Reading a minibinder interface on an N-acetyltransferase domain

The target, an N-acetyltransferase domain-containing protein from Alphaproteobacteria: MQVRTAETGDAEAMSRILKAITAATGRERPSDVAFVLSTYVRHPAGILCSVAVSELNEVVGFQSLIRAVPGNPYDVEAGGGIIGTHIDPLAHRAGIGKALFAISRAAAASAGFERIDAKIGRGNHAALRYYEALSFRTYREEADAIHKVFEVTTEAS

The starting design, a minibinder of 66 residues: MSEEKKERLLNILYRLAKKKGLSDEEAEEFVAYQFYMIDARGDFKDEDYSEEGVERYFKRYFAPYD

This is the structural model for those sequences.
Amino acid sequence: MQVRTAETGDAEAMSRILKAITAATGRERPSDVAFVLSTYVRHPAGILCSVAVSELNEVVGFQSLIRAVPGNPYDVEAGGGIIGTHIDPLAHRAGIGKALFAISRAAAASAGFERIDAKIGRGNHAALRYYEALSFRTYREEADAIHKVFEVTTEAS
Amino acid sequence: MSEEKKERLLNILYRLAKKKGLSDEEAEEFVAYQFYMIDARGDFKDEDYSEEGVERYFKRYFAPYD
């Protein structure tokens, strides 16, 4: 399995992953190719969107890192990163999310971010466990969502 | 999108940014970001050209979370 930067040609595979997640979880959200392009591949505040590619050359997950602009729809502090993680629910390979985060964490450090924010649906127990295993901590709770933060440190320092 | 509709949307977005308390600099960034997101989808309808319509559109499409 390899992790690389998402390209416009990945948008259909990424869309299929989002639709598979909706089918598996019942969570409705935009998943069309235009949404994928605008939100993940070509996000105007995008720092990095990466894909995990299997040995069969199939995209099995992706992770986006964007800069938190003022007034962002997540209502998080401007200047840090906002992360989103999407893994094909049928992918059984361990470590997809960990491999994605290693690349995103490095990109956040290179961009000079001190924090990475994740907003997670309260019922998304898999995502909650994922971010907790990566040492994200909860810092804000809402009726339908939990906010977790990762404090970026430079490992060379 | 026609130039007339583009101008109308940009004005709505700027008013929303100021209502959020953003400085002029922050408002420019907000407007550029939100305009791009709306325009890239291509599904913004005539009935959406109002502050209420834009806010409804934002909530539907601009806060995907895990």

The site spans target loops, helices and strands. At the start, the binder's second helix lies against target H43, P44, R67 and the loop around P70, while its third helix reaches target P30. The binder ends in a short tail, P64, Y65 and D66, which meets target R27, R29 and the strand from K119 to G121.

All structures here are computed, and every effect on binding is inferred from those models, with nothing measured. Each design is built from the incumbent, the best design so far, and compared with it. Substitutions always refer to the binder.

What happens when F30N puts a small amide in place of a ring in the second helix?

Prediction: The predicted effect is positive. F30 rests against target G71, whereas N30 hydrogen bonds to the backbone of target P70 and G71. Binder K20 also gains a hydrogen bond to that glycine, although binder P64 loses contacts. The loop's exposed backbone seems to suit a polar partner. This design becomes the incumbent.

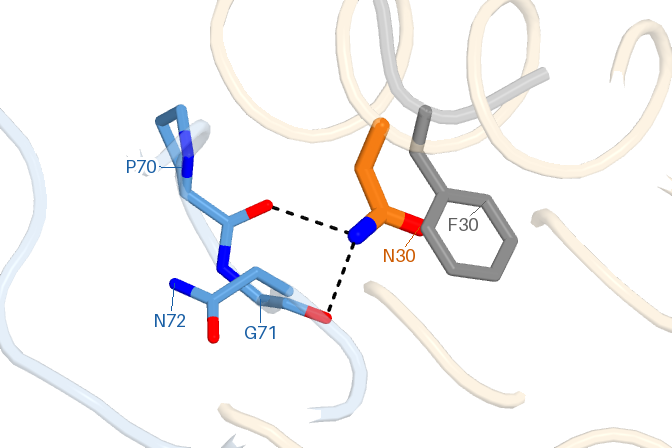
F30N beside target P70, G71 and N72, with the old side chain gray, the new one orange and target residues blue. Dashes in these pictures mark polar contacts in a single prediction; the text counts only contacts that most of the models share.

How does F62M, near the end of the third helix, compare?

Prediction: It is predicted to be neutral. The phenylalanine ring lies against target P73, which methionine only grazes. New contacts from binder L22, A63 and P64 may offset that loss. The incumbent keeps F62.

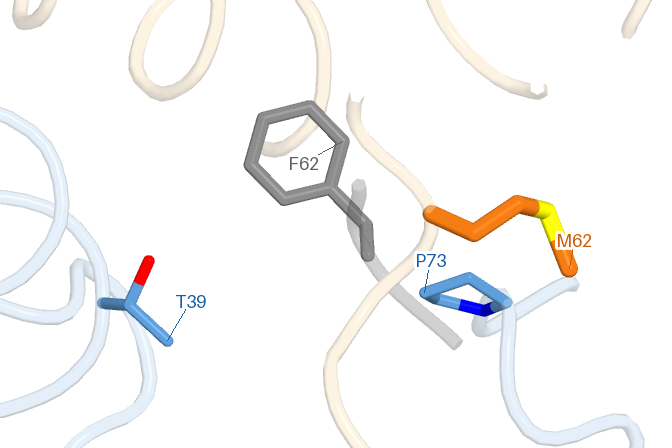
F62M with target T39 and P73.

What follows from E29Y, which trades an acid for an aromatic ring in the second helix?

Prediction: Predicted binding is weaker. Tyrosine keeps the contact with target V69 but cannot make the glutamate's salt bridge to target R67. Binder N30 also loses its hydrogen bond to target G71. Either the missing charge or the disturbance of neighbors could be responsible. E29 stays.

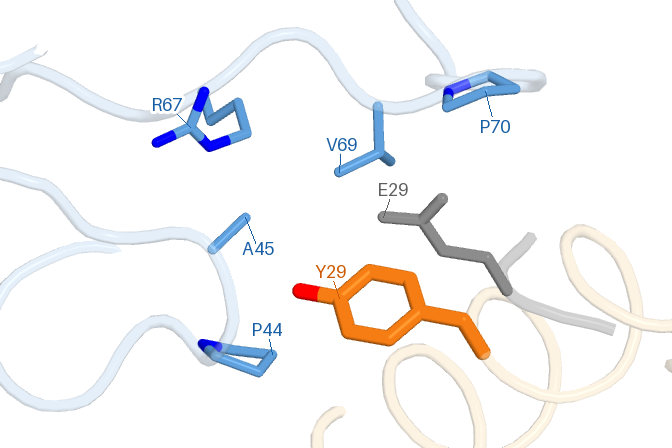
E29Y among target P44, A45, R67, V69 and P70.

How do Y36A in the second helix, F62H in the third and Y65W in the tail fare together?

Prediction: The combination is computed to be favorable. A36 still touches target P44 but gives up the tyrosine's hydrogen bond to the backbone of target R42. H62 takes over the ring contact with target P73. W65 keeps the backbone hydrogen bonds to target R27 and R29, while its packing narrows to target K119 and A145. These mostly reduced contacts do not explain the gain, and no single substitution can be credited. All three enter the incumbent.

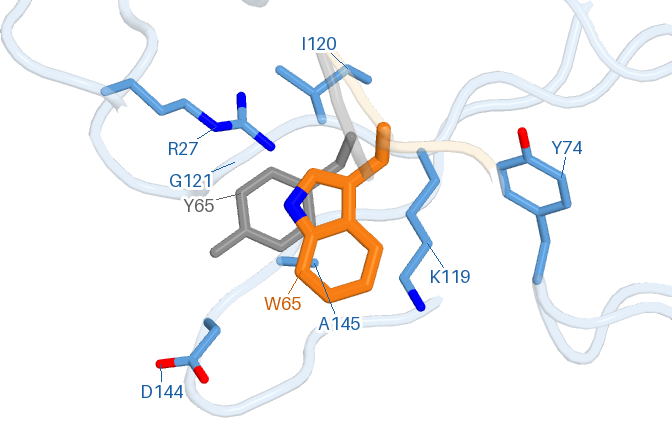
Y65W with target R27, Y74, K119, I120, G121, D144 and A145.

What does R41Q do by removing a charge from the second helix?

Prediction: The substitution is predicted to be deleterious. In this incumbent R41 only brushes target S38 and T39, while glutamine leans on target F35 and hydrogen bonds to S38. Added contacts are therefore no guarantee. Arginine pairs with target D32 in earlier models, so its charge may count even without a direct bridge. R41 is retained.

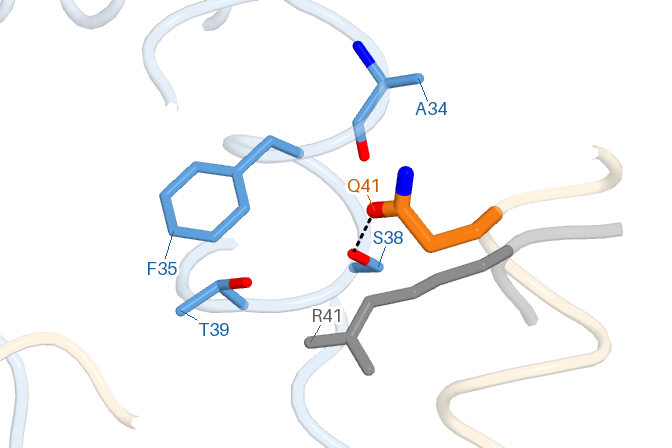
R41Q near target A34, F35, S38 and T39.

Does ring size in the tail matter, as tested by W65F?

Prediction: Predicted binding is about the same. Phenylalanine preserves the backbone hydrogen bonds and adds target I120 and G121 to the tryptophan's contacts with K119 and A145. Binder P64 meanwhile loses its contact with target R29. Either ring appears acceptable, and the incumbent keeps W65.

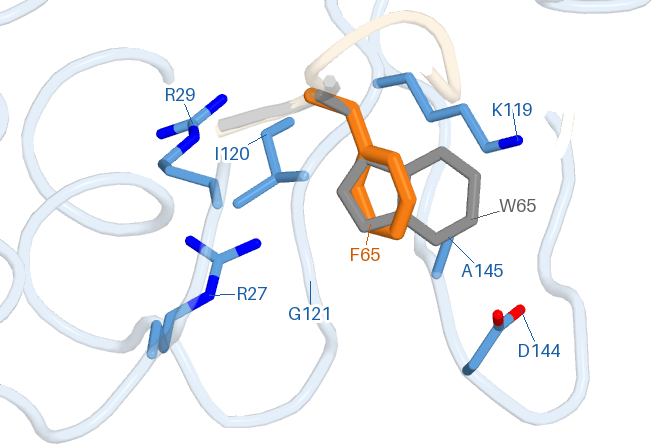
W65F with target R27, R29, K119, I120, G121, D144 and A145.

What comes of A63M, a longer side chain at the start of the tail?

Prediction: The predicted effect is negligible. Alanine has only glancing contact with target T39 and Y74, and methionine is similarly loose against target R27, P73 and K119. The extra length apparently finds no pocket to fill, and A63 remains.

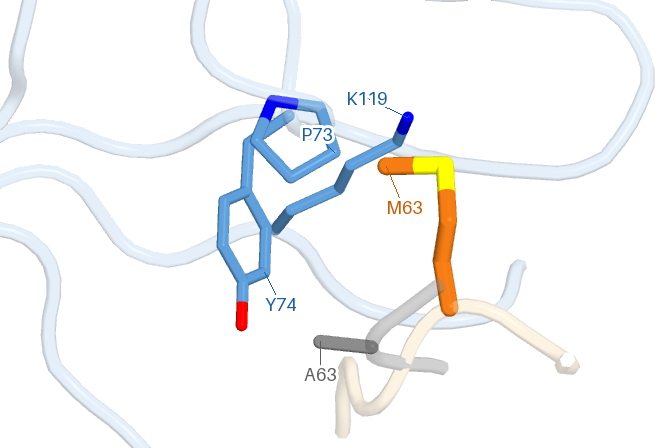
A63M near target P73, Y74 and K119, with the old binder laid onto the new pose.

What is the result of combining A36E and M37F in the second helix with R60K in the third?

Prediction: The set is computed to be unfavorable. E36 touches target P44 as alanine does, but brings a charge to that nonpolar ring. F37 keeps P44 and loses the methionine's contact with target H43. Position 60 remains at the fringe of target P30. The second-helix changes are plausible causes, though neither is isolated, and none of the three is kept.

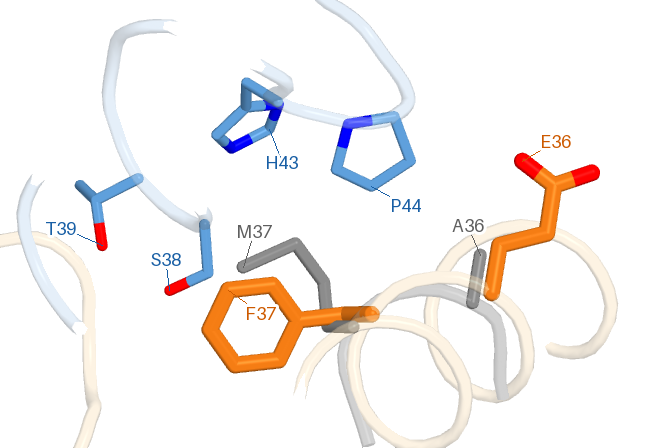
M37F and A36E with target S38, T39, H43 and P44.

And if R60K is paired with W65F?

Prediction: Predicted binding is stronger. Lysine, like arginine, only skims target P30. F65 adds packing against target R27, I120 and G121, and elsewhere binder R41 regains its salt bridge to target D32 while binder Y61 settles against P30. Since W65F alone is predicted to be neutral, R60K may help in this setting, although its own contacts do not show how. Both are carried forward.

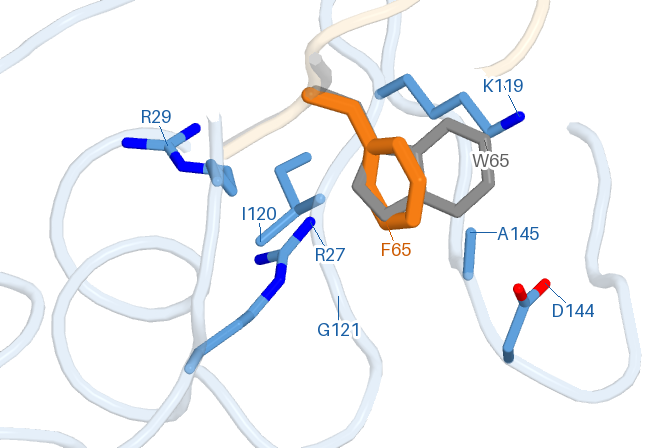
W65F alongside target R27, R29, K119, I120, G121, D144 and A145.

How does the second helix respond to Y33I, which swaps a ring for a branched side chain?

Prediction: This is predicted to be beneficial. Tyrosine spreads across target H43, A45, V69 and P73, whereas isoleucine fits against target P44 and V69. Binder E29 regains contact with V69, and binder Q34 reaches P73. A compact hydrophobic group may suit this nonpolar patch while leaving room for its neighbors. I33 joins the incumbent.

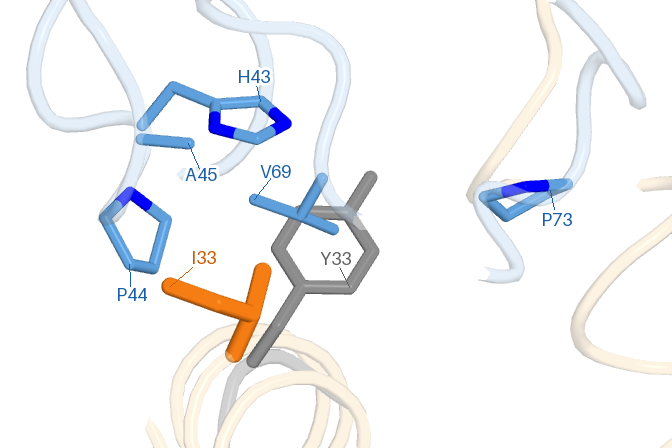
Y33I among target H43, P44, A45, V69 and P73.

What about I33V, M37F and D39E, all in the second helix?

Prediction: Their predicted effect is negative. The shorter valine touches target A45 in place of P44 and V69. F37 again lacks the contact with target H43, though it gains S38. Position 39 makes no lasting contact with either acid, and binder R41 loses its bridge to target D32. Poorer filling around P44 is a reasonable guess, but the substitutions cannot be separated. The incumbent stands.

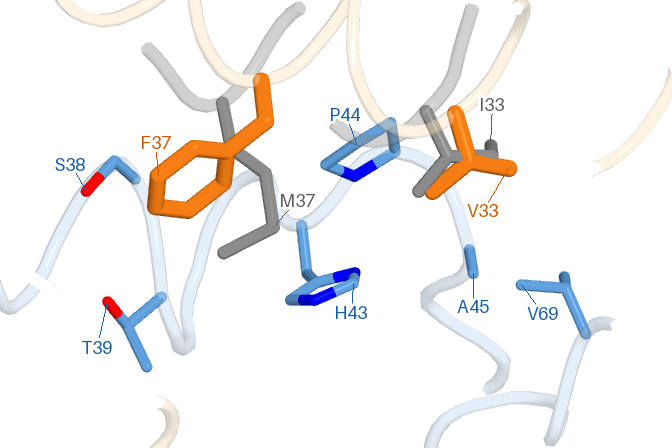
I33V and M37F with target S38, T39, H43, P44, A45 and V69.

Does R8L, in the first helix, change anything?

Prediction: It is computed to be neutral. Neither arginine nor leucine makes a persistent contact with the target, and the rest of the interface is unchanged, as expected for a position away from the site. R8 stays.

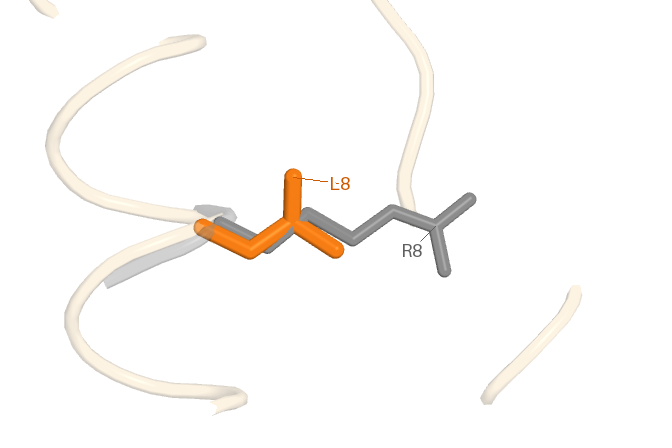
R8L, with no target residue close enough to be drawn.

What does methionine do at position 62 now, through H62M?

Prediction: Predicted binding weakens. Histidine lies against target P73, while methionine makes only faint contact with P73 and Y74. The salt bridge from binder R41 to target D32 also disappears. Flat rings often sit well on proline, but the earlier F62M is predicted to be neutral, so any advantage seems to depend on histidine itself or on the surrounding design. H62 is kept.

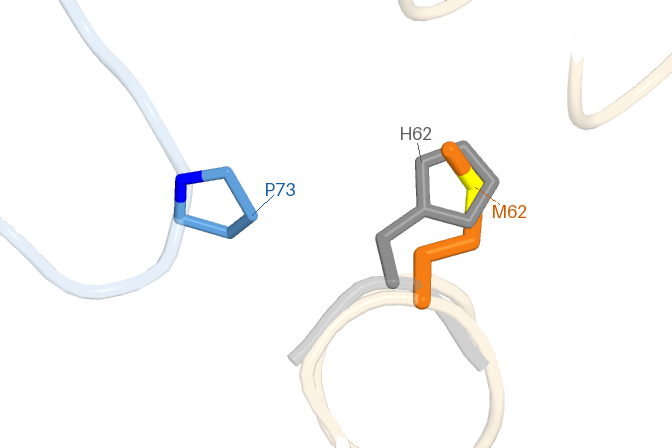
H62M beside target P73.

What happens when F65L makes the tail residue aliphatic?

Prediction: The substitution is computed to be favorable. Leucine preserves the backbone hydrogen bonds and the packing against target K119, G121 and A145, trading side-chain contact with target R27 for D144. The third helix also engages more, with binder F58 reaching target P73, K60 meeting target P30 and Y61 hydrogen bonding to target T39. A smaller hydrophobic residue may let this whole end sit better. L65 is carried forward.

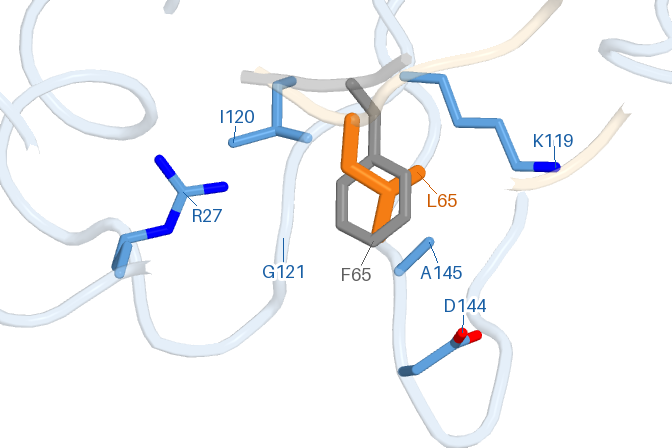
F65L with target R27, K119, I120, G121, D144 and A145.

How does F58V, a reduction in bulk in the third helix, turn out?

Prediction: The predicted effect is positive. Valine touches target P73 just as phenylalanine does. Binder M37 gains contact with target T39, while binder Q34 loses P73. Slightly different seating of the helices is possible, but the contacts give no clear reason for the gain. The incumbent now carries V58.

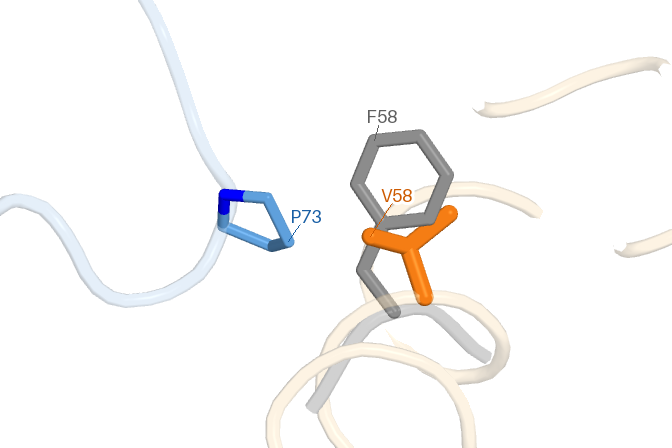
F58V beside target P73.

What does K59R, an exchange of basic residues in the same helix, bring?

Prediction: Predicted binding is essentially unchanged. Lysine only just reaches target D144, and arginine holds no regular contact with the target. Neither forms a salt bridge, so there seems little at stake here. K59 remains.

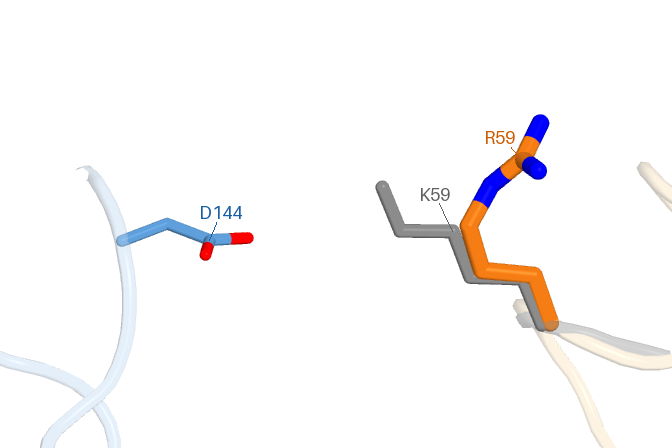
K59R near target D144.

What if L65G removes the tail residue's side chain altogether?

Prediction: It is predicted to be strongly deleterious. Glycine keeps the backbone hydrogen bond to target R29 and adds one to target K119, but the leucine's packing against target K119, G121, D144 and A145 is gone. Binder P64 moves against part of that surface. An underfilled pocket and a more flexible tail are the likely costs. The incumbent keeps L65.

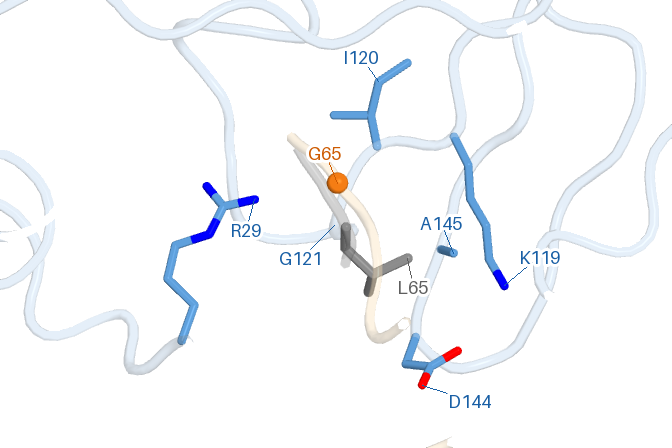
L65G with target R29, K119, I120, G121, D144 and A145.

How do E29L, Q34S and M37N act together in the second helix?

Prediction: Predicted binding is far weaker. L29 touches target V69 but has no salt bridge to R67. S34 loses the glutamine's marginal contact with target P73. The shorter, polar N37 reaches only target P44, where methionine also covers T39 and H43. The loss may be shared among these changes, and none is adopted.

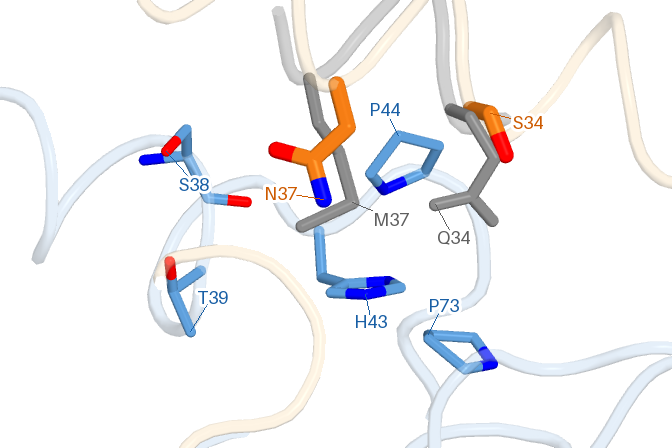
M37N and Q34S with target S38, T39, H43, P44 and P73.

What does E29H do on its own?

Prediction: It is predicted to be neutral. Histidine forms no salt bridge with target R67 and only grazes V69. The bridge thus appears dispensable, so its loss alone is unlikely to explain the E29Y result, where bulk or disturbed neighbors may matter more. E29 stays.

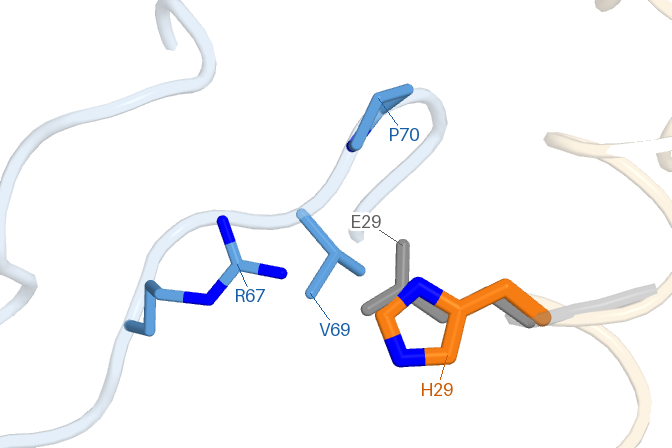
E29H near target R67, V69 and P70.

The best design overall is the incumbent established by F58V. Relative to the start it carries F30N, Y33I, Y36A, F58V, R60K, F62H and Y65L. Its predicted binding is far stronger, and its interface is modelled with confidence.

Its sequence is: MSEEKKERLLNILYRLAKKKGLSDEEAEENVAIQFAMIDARGDFKDEDYSEEGVERYVKKYHAPLD

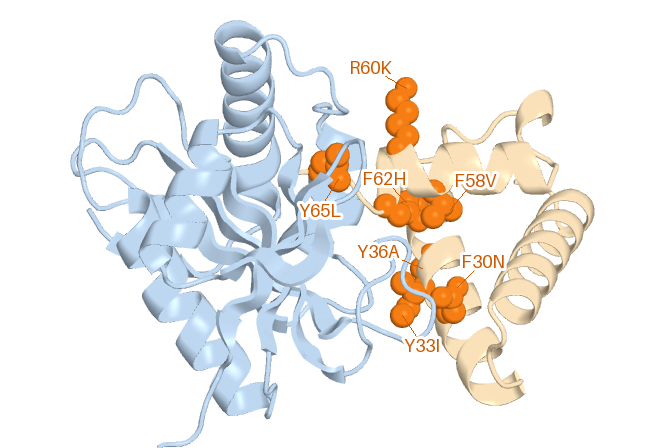
The final complex, with the target pale blue, the binder pale orange and side chains that differ from the start shown as orange spheres.

At the binder's tail, the predictions favor a hydrophobic side chain at 65 against target K119, G121, D144 and A145. Leucine does best, aromatic rings are tolerated, and glycine is to be avoided. Beside it, binder D66 hydrogen bonds to target T85, K119, G121 and Y131, although no substitution tests its importance.

Along the second helix, the predictions favor asparagine at 30 for the backbone of target P70 and G71, isoleucine at 33 for target P44 and V69, and arginine at 41 near target D32. Methionine at 37 covers target T39, H43 and P44, and its replacements all fare worse, though always alongside other substitutions. Position 29, facing target R67, accepts glutamate or histidine, while tyrosine is disfavored.

In the third helix, the predictions favor valine over phenylalanine at 58 and histidine over methionine at 62, both against target P73. The substitutions tried at 8, 59 and 63 make little difference. Overall, the models suggest that this target wants polar partners for its exposed backbone and moderately sized hydrophobic groups on its nonpolar patches, since large aromatic rings at 30, 33, 58 and 65 each give way to something smaller.